Substitutions in a minibinder against a Vulcanisaeta PadR family regulator

The binder covers a largely helical surface of a PadR family transcriptional regulator from an unclassified Vulcanisaeta. Tyrosines and valines occupy the middle of this surface, with lysines and arginines around its edges. All structures and binding outcomes described here are predictions, with no experimental affinity measurements behind them.

Target sequence, possibly a single domain of the protein: MSQKALNRLMAKLTKENLWIYVVKLLMERPMYGYEIAREVRERFNINITNVGVYVVLYKMERDGLVETFMSDGSKMYRLSRKPWSFG

Starting binder, 90 residues: DEEEEYAKEEELTREALEIIEDFFSNPDSEDVEEAIEKLLSLPPKDAKRIASILFEILYDDYDDVDEELIKEFARILLKEVEKYSKKRKQ

The two are predicted to dock like this:
């Protein structure tokens, strides 16, 4: 497997599993999008673009895993109030 | 500023994602070409960034959905980019 192909596979697997790390962060407290992006990079050592983080958050909100609200004029994310079934 | 950079990228990404999702929902629609043309009419820095974002989303999030639709979207985007480049040279 070429280094480029390996890198692409790793990026795809990282993005598919990012929602798990976002859930772990939001279990601690609500966060702004930029905080989520920073925390996933620093705490979980995940290499992902701001575009990638936004797309994951968009999909999580669409799927009902997170909700948004305005705080200090900026959008914050929190876990949905609906029941959760995860570890 | 980390917050300002993220907010700018968020806005551009939201616009790009809407275009891509509209295309995959209705691939025969002509609205996609018009939407891409409008985004590319922004100041050169933003237009270049949106084109980059469109390709990033397409190949990271849609590359295994339908290869022919991905090729068609890429064809449309390249056509609009070429139009944009020609106008700038005038």
């Amino acid at each position: 497997m070429s280094q480029k192909a390996l890198n692409r596979l790793m990026a795809k697997l990282t993005k598919e599993n990012l929602w798990i790390y976002v859930v772990k962060l939001l279990m601690e407290r609500p966060m702004y999008g930029y905080e989520i992006a920073r925390e996933v990079r620093e705490r979980f050592n995940i290499n992902i673009t701001n575009v990638g983080v936004y797309v994951v958050l968009y999909k999580m909100e669409r799927d009902g895993l997170v909700e948004t609200f305005m705080s200090d004029g900026s959008k914050m994310y929190r876990l949905s109030r609906k029941p959760w079934s995860f570890g | 500023d980390e917050e300002e950079e993220y907010a700018k990228e968020e806005e551009l990404t939201r616009e790009a994602l809407e275009i891509i999702e509209d295309f995959f929902s209705n691939p025969d629609s002509e609205d996609v070409e018009e939407a891409i043309e409008k985004l590319l009419s922004l100041p050169p820095k933003d237009a270049k960034r949106i084109a980059s974002i469109l390709f990033e989303i397409l190949y990271d999030d849609y590359d295994d959905v339908d290869e022919e639709l991905i090729k068609e979207f890429a064809r449309i985007l390249l056509k609009e980019v070429e139009k944009y480049s020609k106008k700038r040279k005038q």

The binder's first helix initially runs along target Y34, N50, Y54 and Y58. Its third helix meets target T49, V51 and V55, and acidic residues at and just beyond the end of that helix face target R8, K12, K15 and K59. Substitutions always refer to the binder. Each design is compared with the parent sequence, meaning the best design up to that point.

E3T+E9P+D60A+D63T is a far poorer predicted binder than the starting sequence and cannot be placed reliably on the target. It removes the salt bridges from D63 to target R8 and K12 and puts a proline, which lacks a backbone hydrogen-bond donor, inside the first helix. Either change could be responsible.

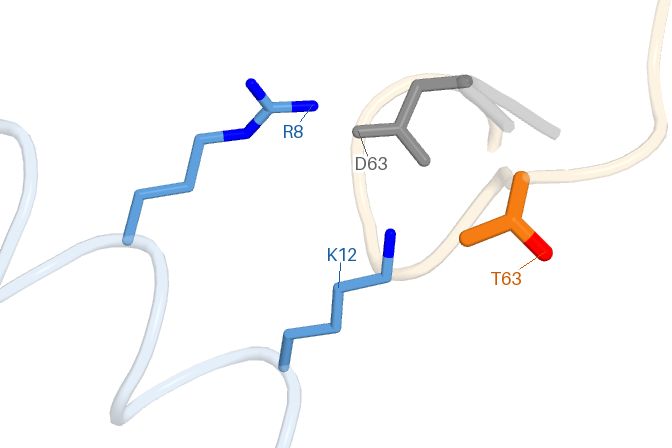
D63T near target R8 and K12, overlaid on the parent pose, with the old side chain gray, the new one orange and target residues blue. The close-ups each come from a single predicted structure, whose polar contacts are dashed; some don't hold up in repeat predictions, and the text doesn't count them.

E5L+R14N ranks lower than the parent sequence. Position 5 has no lasting target contact in either form. R14 lies against target Y54, whereas the shorter asparagine meets Y58. Binder E9 and E10 gain hydrogen bonds, but E2 loses its salt bridge to target R38.

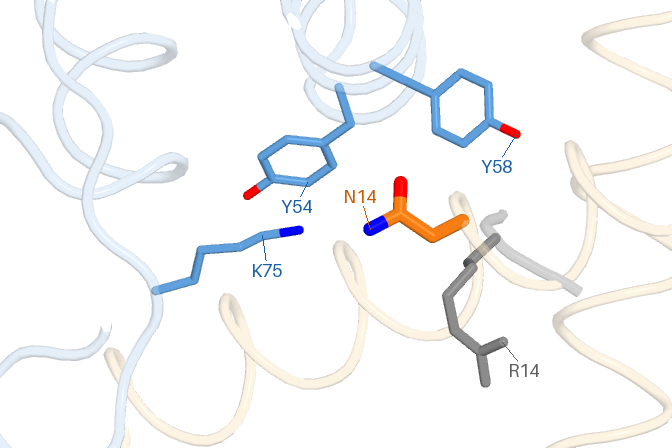
R14N with target Y54, Y58 and K75.

With E10K+R14Q, predicted binding is much weaker and the binding mode is uncertain. Both original residues rest on target Y54, and E10 also pairs with target K75. A lysine there would plausibly turn attraction into repulsion, although the glutamine may contribute too.

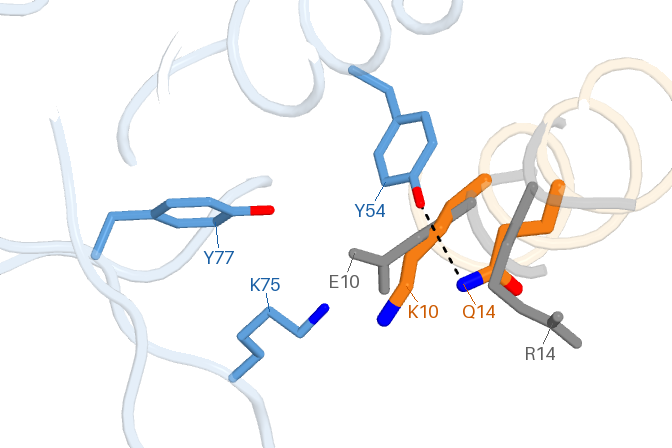
E10K+R14Q with target Y54, K75 and Y77.

T13N+R14L+E21I+D61W scores far below the parent sequence, with no dependable model of the complex. T13 and R14 both contact target Y54, while E21 forms a salt bridge with target R62 and D61 with K15 and K59. Hydrophobic replacements for these acids probably suit their basic partners poorly.

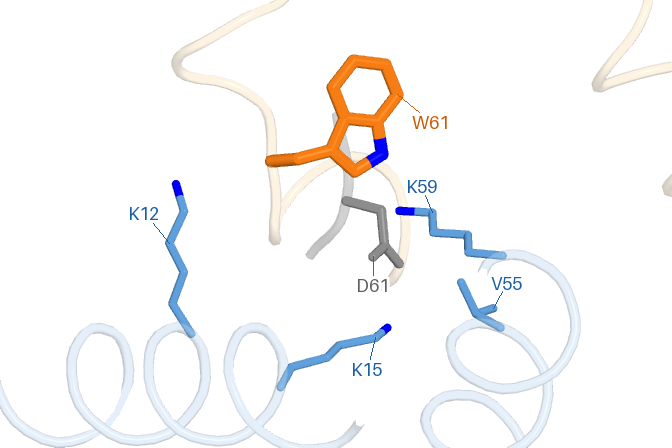
D61W overlaid on the parent pose, near target K12, K15, V55 and K59.

D60E is predicted to bind more tightly. The aspartate only grazes target K15, whereas glutamate, longer by one methylene, forms a salt bridge with it. As this is the only change, the extra reach is the likely explanation. The design becomes the parent sequence.

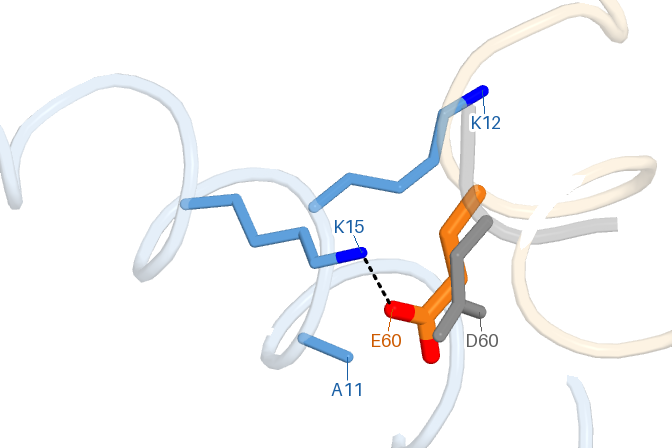
D60E with target A11, K12 and K15.

Y6I+T13W+I53Q+D63E ranks much lower, and its position on the target is unresolved. In the parent sequence, Y6 covers target G33, Y34, A37 and N50, T13 and I53 flank target V51, and D63 pairs with R8 and K12. Tryptophan may crowd the centre and glutamine may suit the valine poorly, but no single cause is isolated.

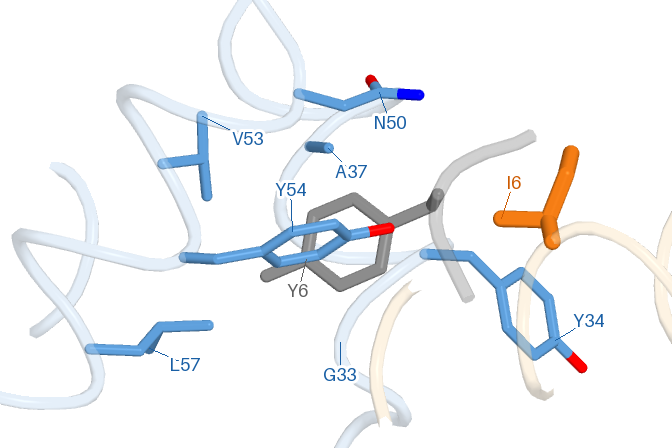
Y6I with surrounding target residues, including G33, Y34, A37 and N50.

Y59E is a poorer predicted binder. Binder Y59 hydrogen-bonds to target R8 through the backbone, and the glutamate forms a salt bridge instead. However, D63 loses its own bridge to R8, and E56 its hydrogen bond to target T49. The new pairing appears to displace an existing one.

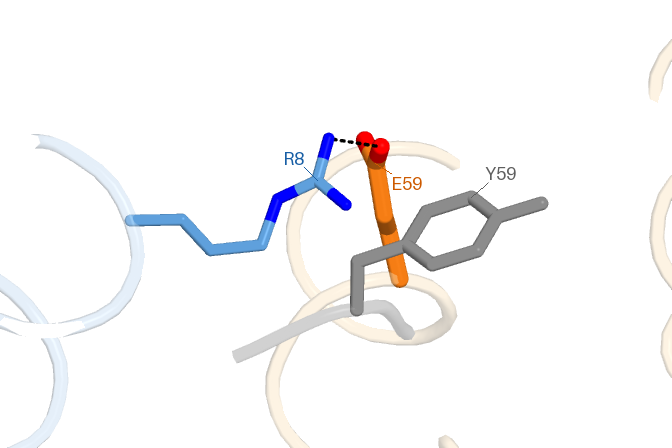
Y59E with target R8.

R14K+L17Y+L42K is predicted to bind far more weakly and yields no trustworthy arrangement. R14 and L17 both lie on target Y54, with L17 also reaching Y58. L42 makes no steady target contact, so a charge there might act through the binder's fold. The effects cannot be separated.

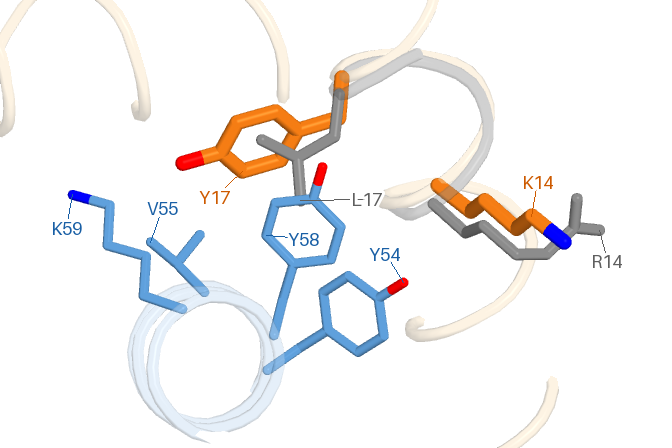
L17Y and R14K with target Y54, V55, Y58 and K59.

E3W+Y6T+L17Y scores below the parent sequence. W3 spreads over target Y32, Y34 and S74, and Y17 leaves Y54 to lie along V55, Y58 and K59. Of the old Y6 contacts, the small threonine keeps only target Y34, and binder E2 loses both Y34 and R38. The new packing apparently does not offset these losses.

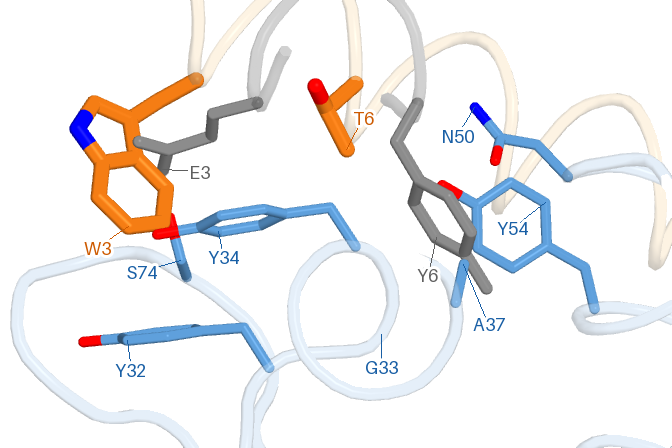
Y6T and E3W near target Y32, Y34, N50 and S74.

For E3L+Y6H+L17Y, predicted binding is stronger, and all three substitutions are carried forward. L3 contacts target Y32, Y34 and S74, H6 rests on Y34, and Y17 again spans V55, Y58 and K59. Binder E10 now packs against and hydrogen-bonds to target Y77. The preceding design shares Y17 and most of these contacts, so the difference lies at positions 3 and 6. Leucine and histidine may fit around Y34 better, though the contacts do little to show why.

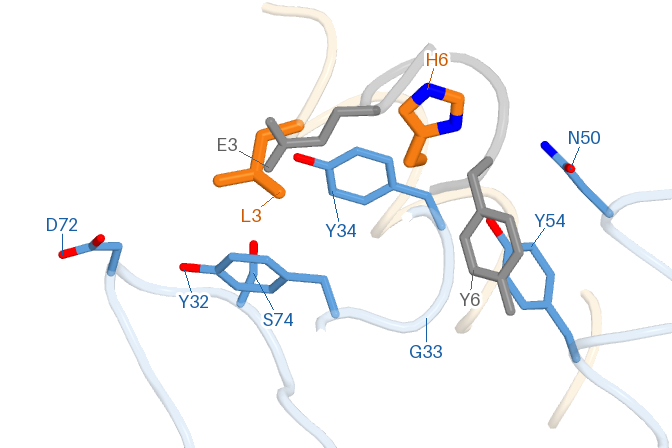
Y6H and E3L near target Y32, Y34, D72 and S74.

T13A+E18D+R49M+E56Q ranks higher and becomes the parent sequence. A13 keeps target Y54 but gives up V51, which binder E9 now touches. D18 retains the hydrogen bond to target Y58, Q56 retains the one to T49, and M49 makes no steady contact. Binder R14 gains a hydrogen bond to target Y77. A smaller residue at 13 may let the helix settle closer, but no substitution can be credited alone.

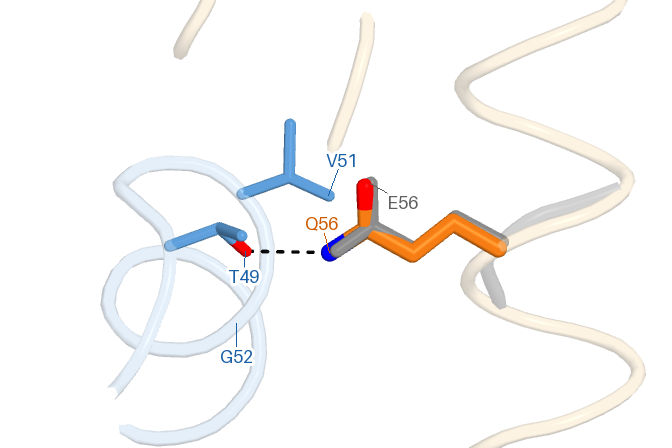
E56Q with target T49, V51 and G52.

H6Y+P43Y+D61N+D63P is a much poorer predicted binder. Neutral N61 only brushes target K15 and K59, where aspartate forms salt bridges, and P63 loses the bridge to K12. Y6 still meets target Y34, but binder L3 loses Y32 and S74. Position 43 has no steady contact. The lost charge pairs are a likely cause.

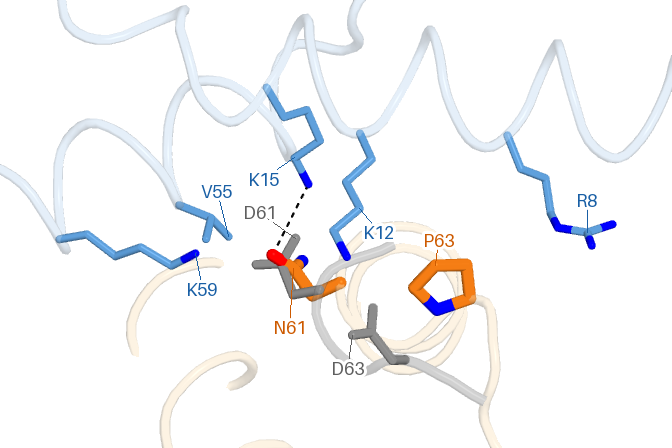
D61N and D63P with target R8, K12, K15, V55 and K59.

E10R+A13G scores far below the parent sequence, and the model cannot settle on a complex. Arginine replaces the glutamate that accepts a hydrogen bond from target Y77 and brings positive charge near K75. Glycine removes the methyl group resting on target Y54 and may loosen the helix.

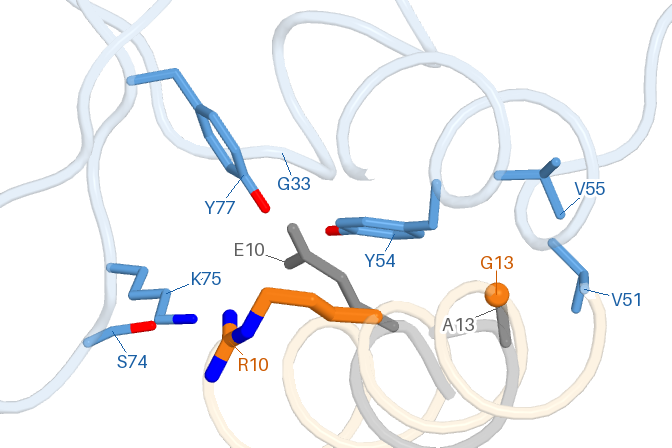
E10R and A13G near target V51, Y54, K75 and Y77.

Predicted binding is much weaker for E10Y+D18M, whose placement is also unreliable. The original acids hydrogen-bond to target Y77 and Y58, respectively. Tyrosine and methionine are larger and uncharged, and probably cannot reproduce those interactions.

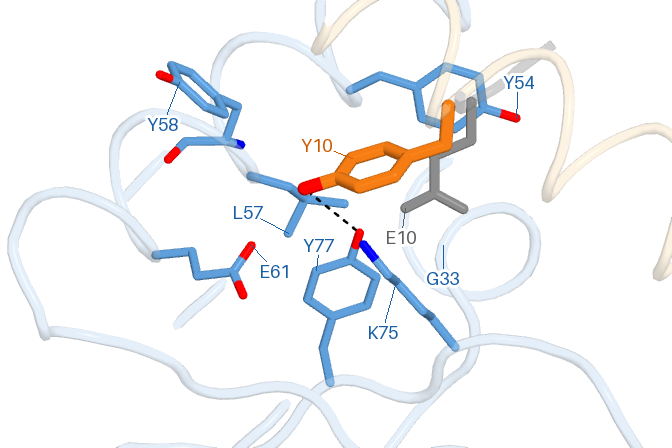
E10Y near target Y54, K75 and Y77.

E10S+A13Y+D61K ranks far lower, with no convincing binding mode. Serine is probably too short to reach target Y77, tyrosine adds bulk where alanine meets Y54, and K61 would face target K15 and K59 with like charge. Any of these could account for the result.

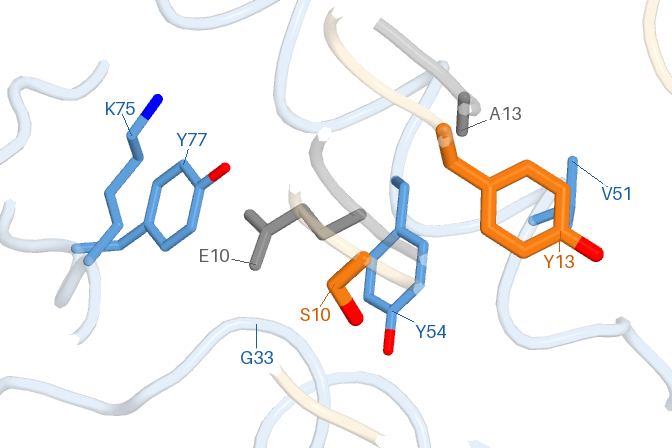
E10S and A13Y overlaid on the parent pose, near target V51, Y54, K75 and Y77.

I70L+E82K is a better predicted binder and is carried forward. Both positions lie in the fourth helix, and neither contacts the target steadily before or after. The contacts therefore do not explain the gain, which may arise within the binder's fold.

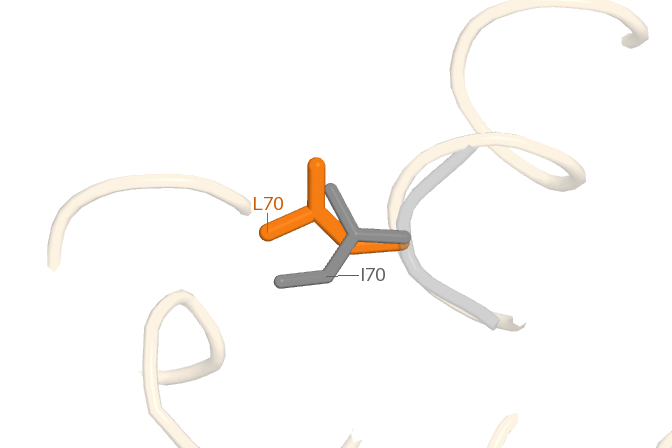
I70L, with no target residue close enough to be drawn.

Y17R+E60R is predicted to bind far more weakly, and its docking is uncertain. It removes the ring lying along target V55, Y58 and K59, as well as the salt bridge to K15. Both arginines would sit near target lysines, making repulsion a plausible cause.

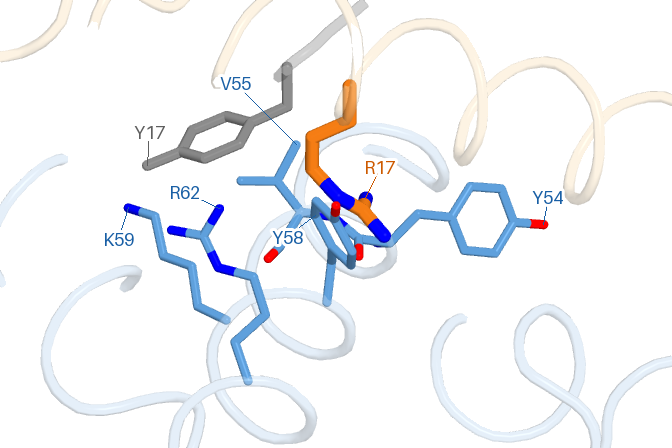
Y17R overlaid on the parent pose, near target V55, Y58, K59 and R62.

The best design overall is E3L+Y6H+T13A+L17Y+E18D+R49M+E56Q+D60E+I70L+E82K. It is predicted to bind far more tightly than the starting sequence, and its interface is modelled with confidence.

Final binder: DELEEHAKEEELAREAYDIIEDFFSNPDSEDVEEAIEKLLSLPPKDAKMIASILFQILYEDYDDVDEELLKEFARILLKEVKKYSKKRKQ

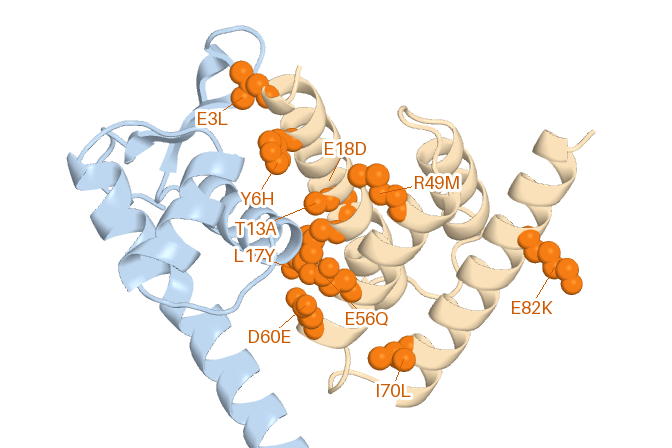
The final complex, with the target pale blue, the binder pale orange and side chains that differ from the start as orange spheres.

On this target, the predictions favor a closely fitted centre with acidic edges. In the binder's first helix, that means leucine at 3 and histidine at 6 against target Y34, a small residue at 13 over Y54, and tyrosine at 17 along V55, Y58 and K59. E10 and R14 hydrogen-bond to target Y77, and every design replacing either ranks lower, although always alongside other changes. In the third helix, I53 and I57 cover target V51, with Q56 bonding to T49.

At the edges, the favored design pairs binder E11 with target K75, D18 and E21 with R62, E60 with K15, D61 with K15 and K59, D63 with R8, and D64 with K12. The clearest single gain comes from glutamate's reach at 60. The predictions argue against an added acid at 59 and, less directly, against positive charge at 10, 17, 60 or 61, bulky rings at 13, proline within the first helix, and removal of the acids at 61 and 63.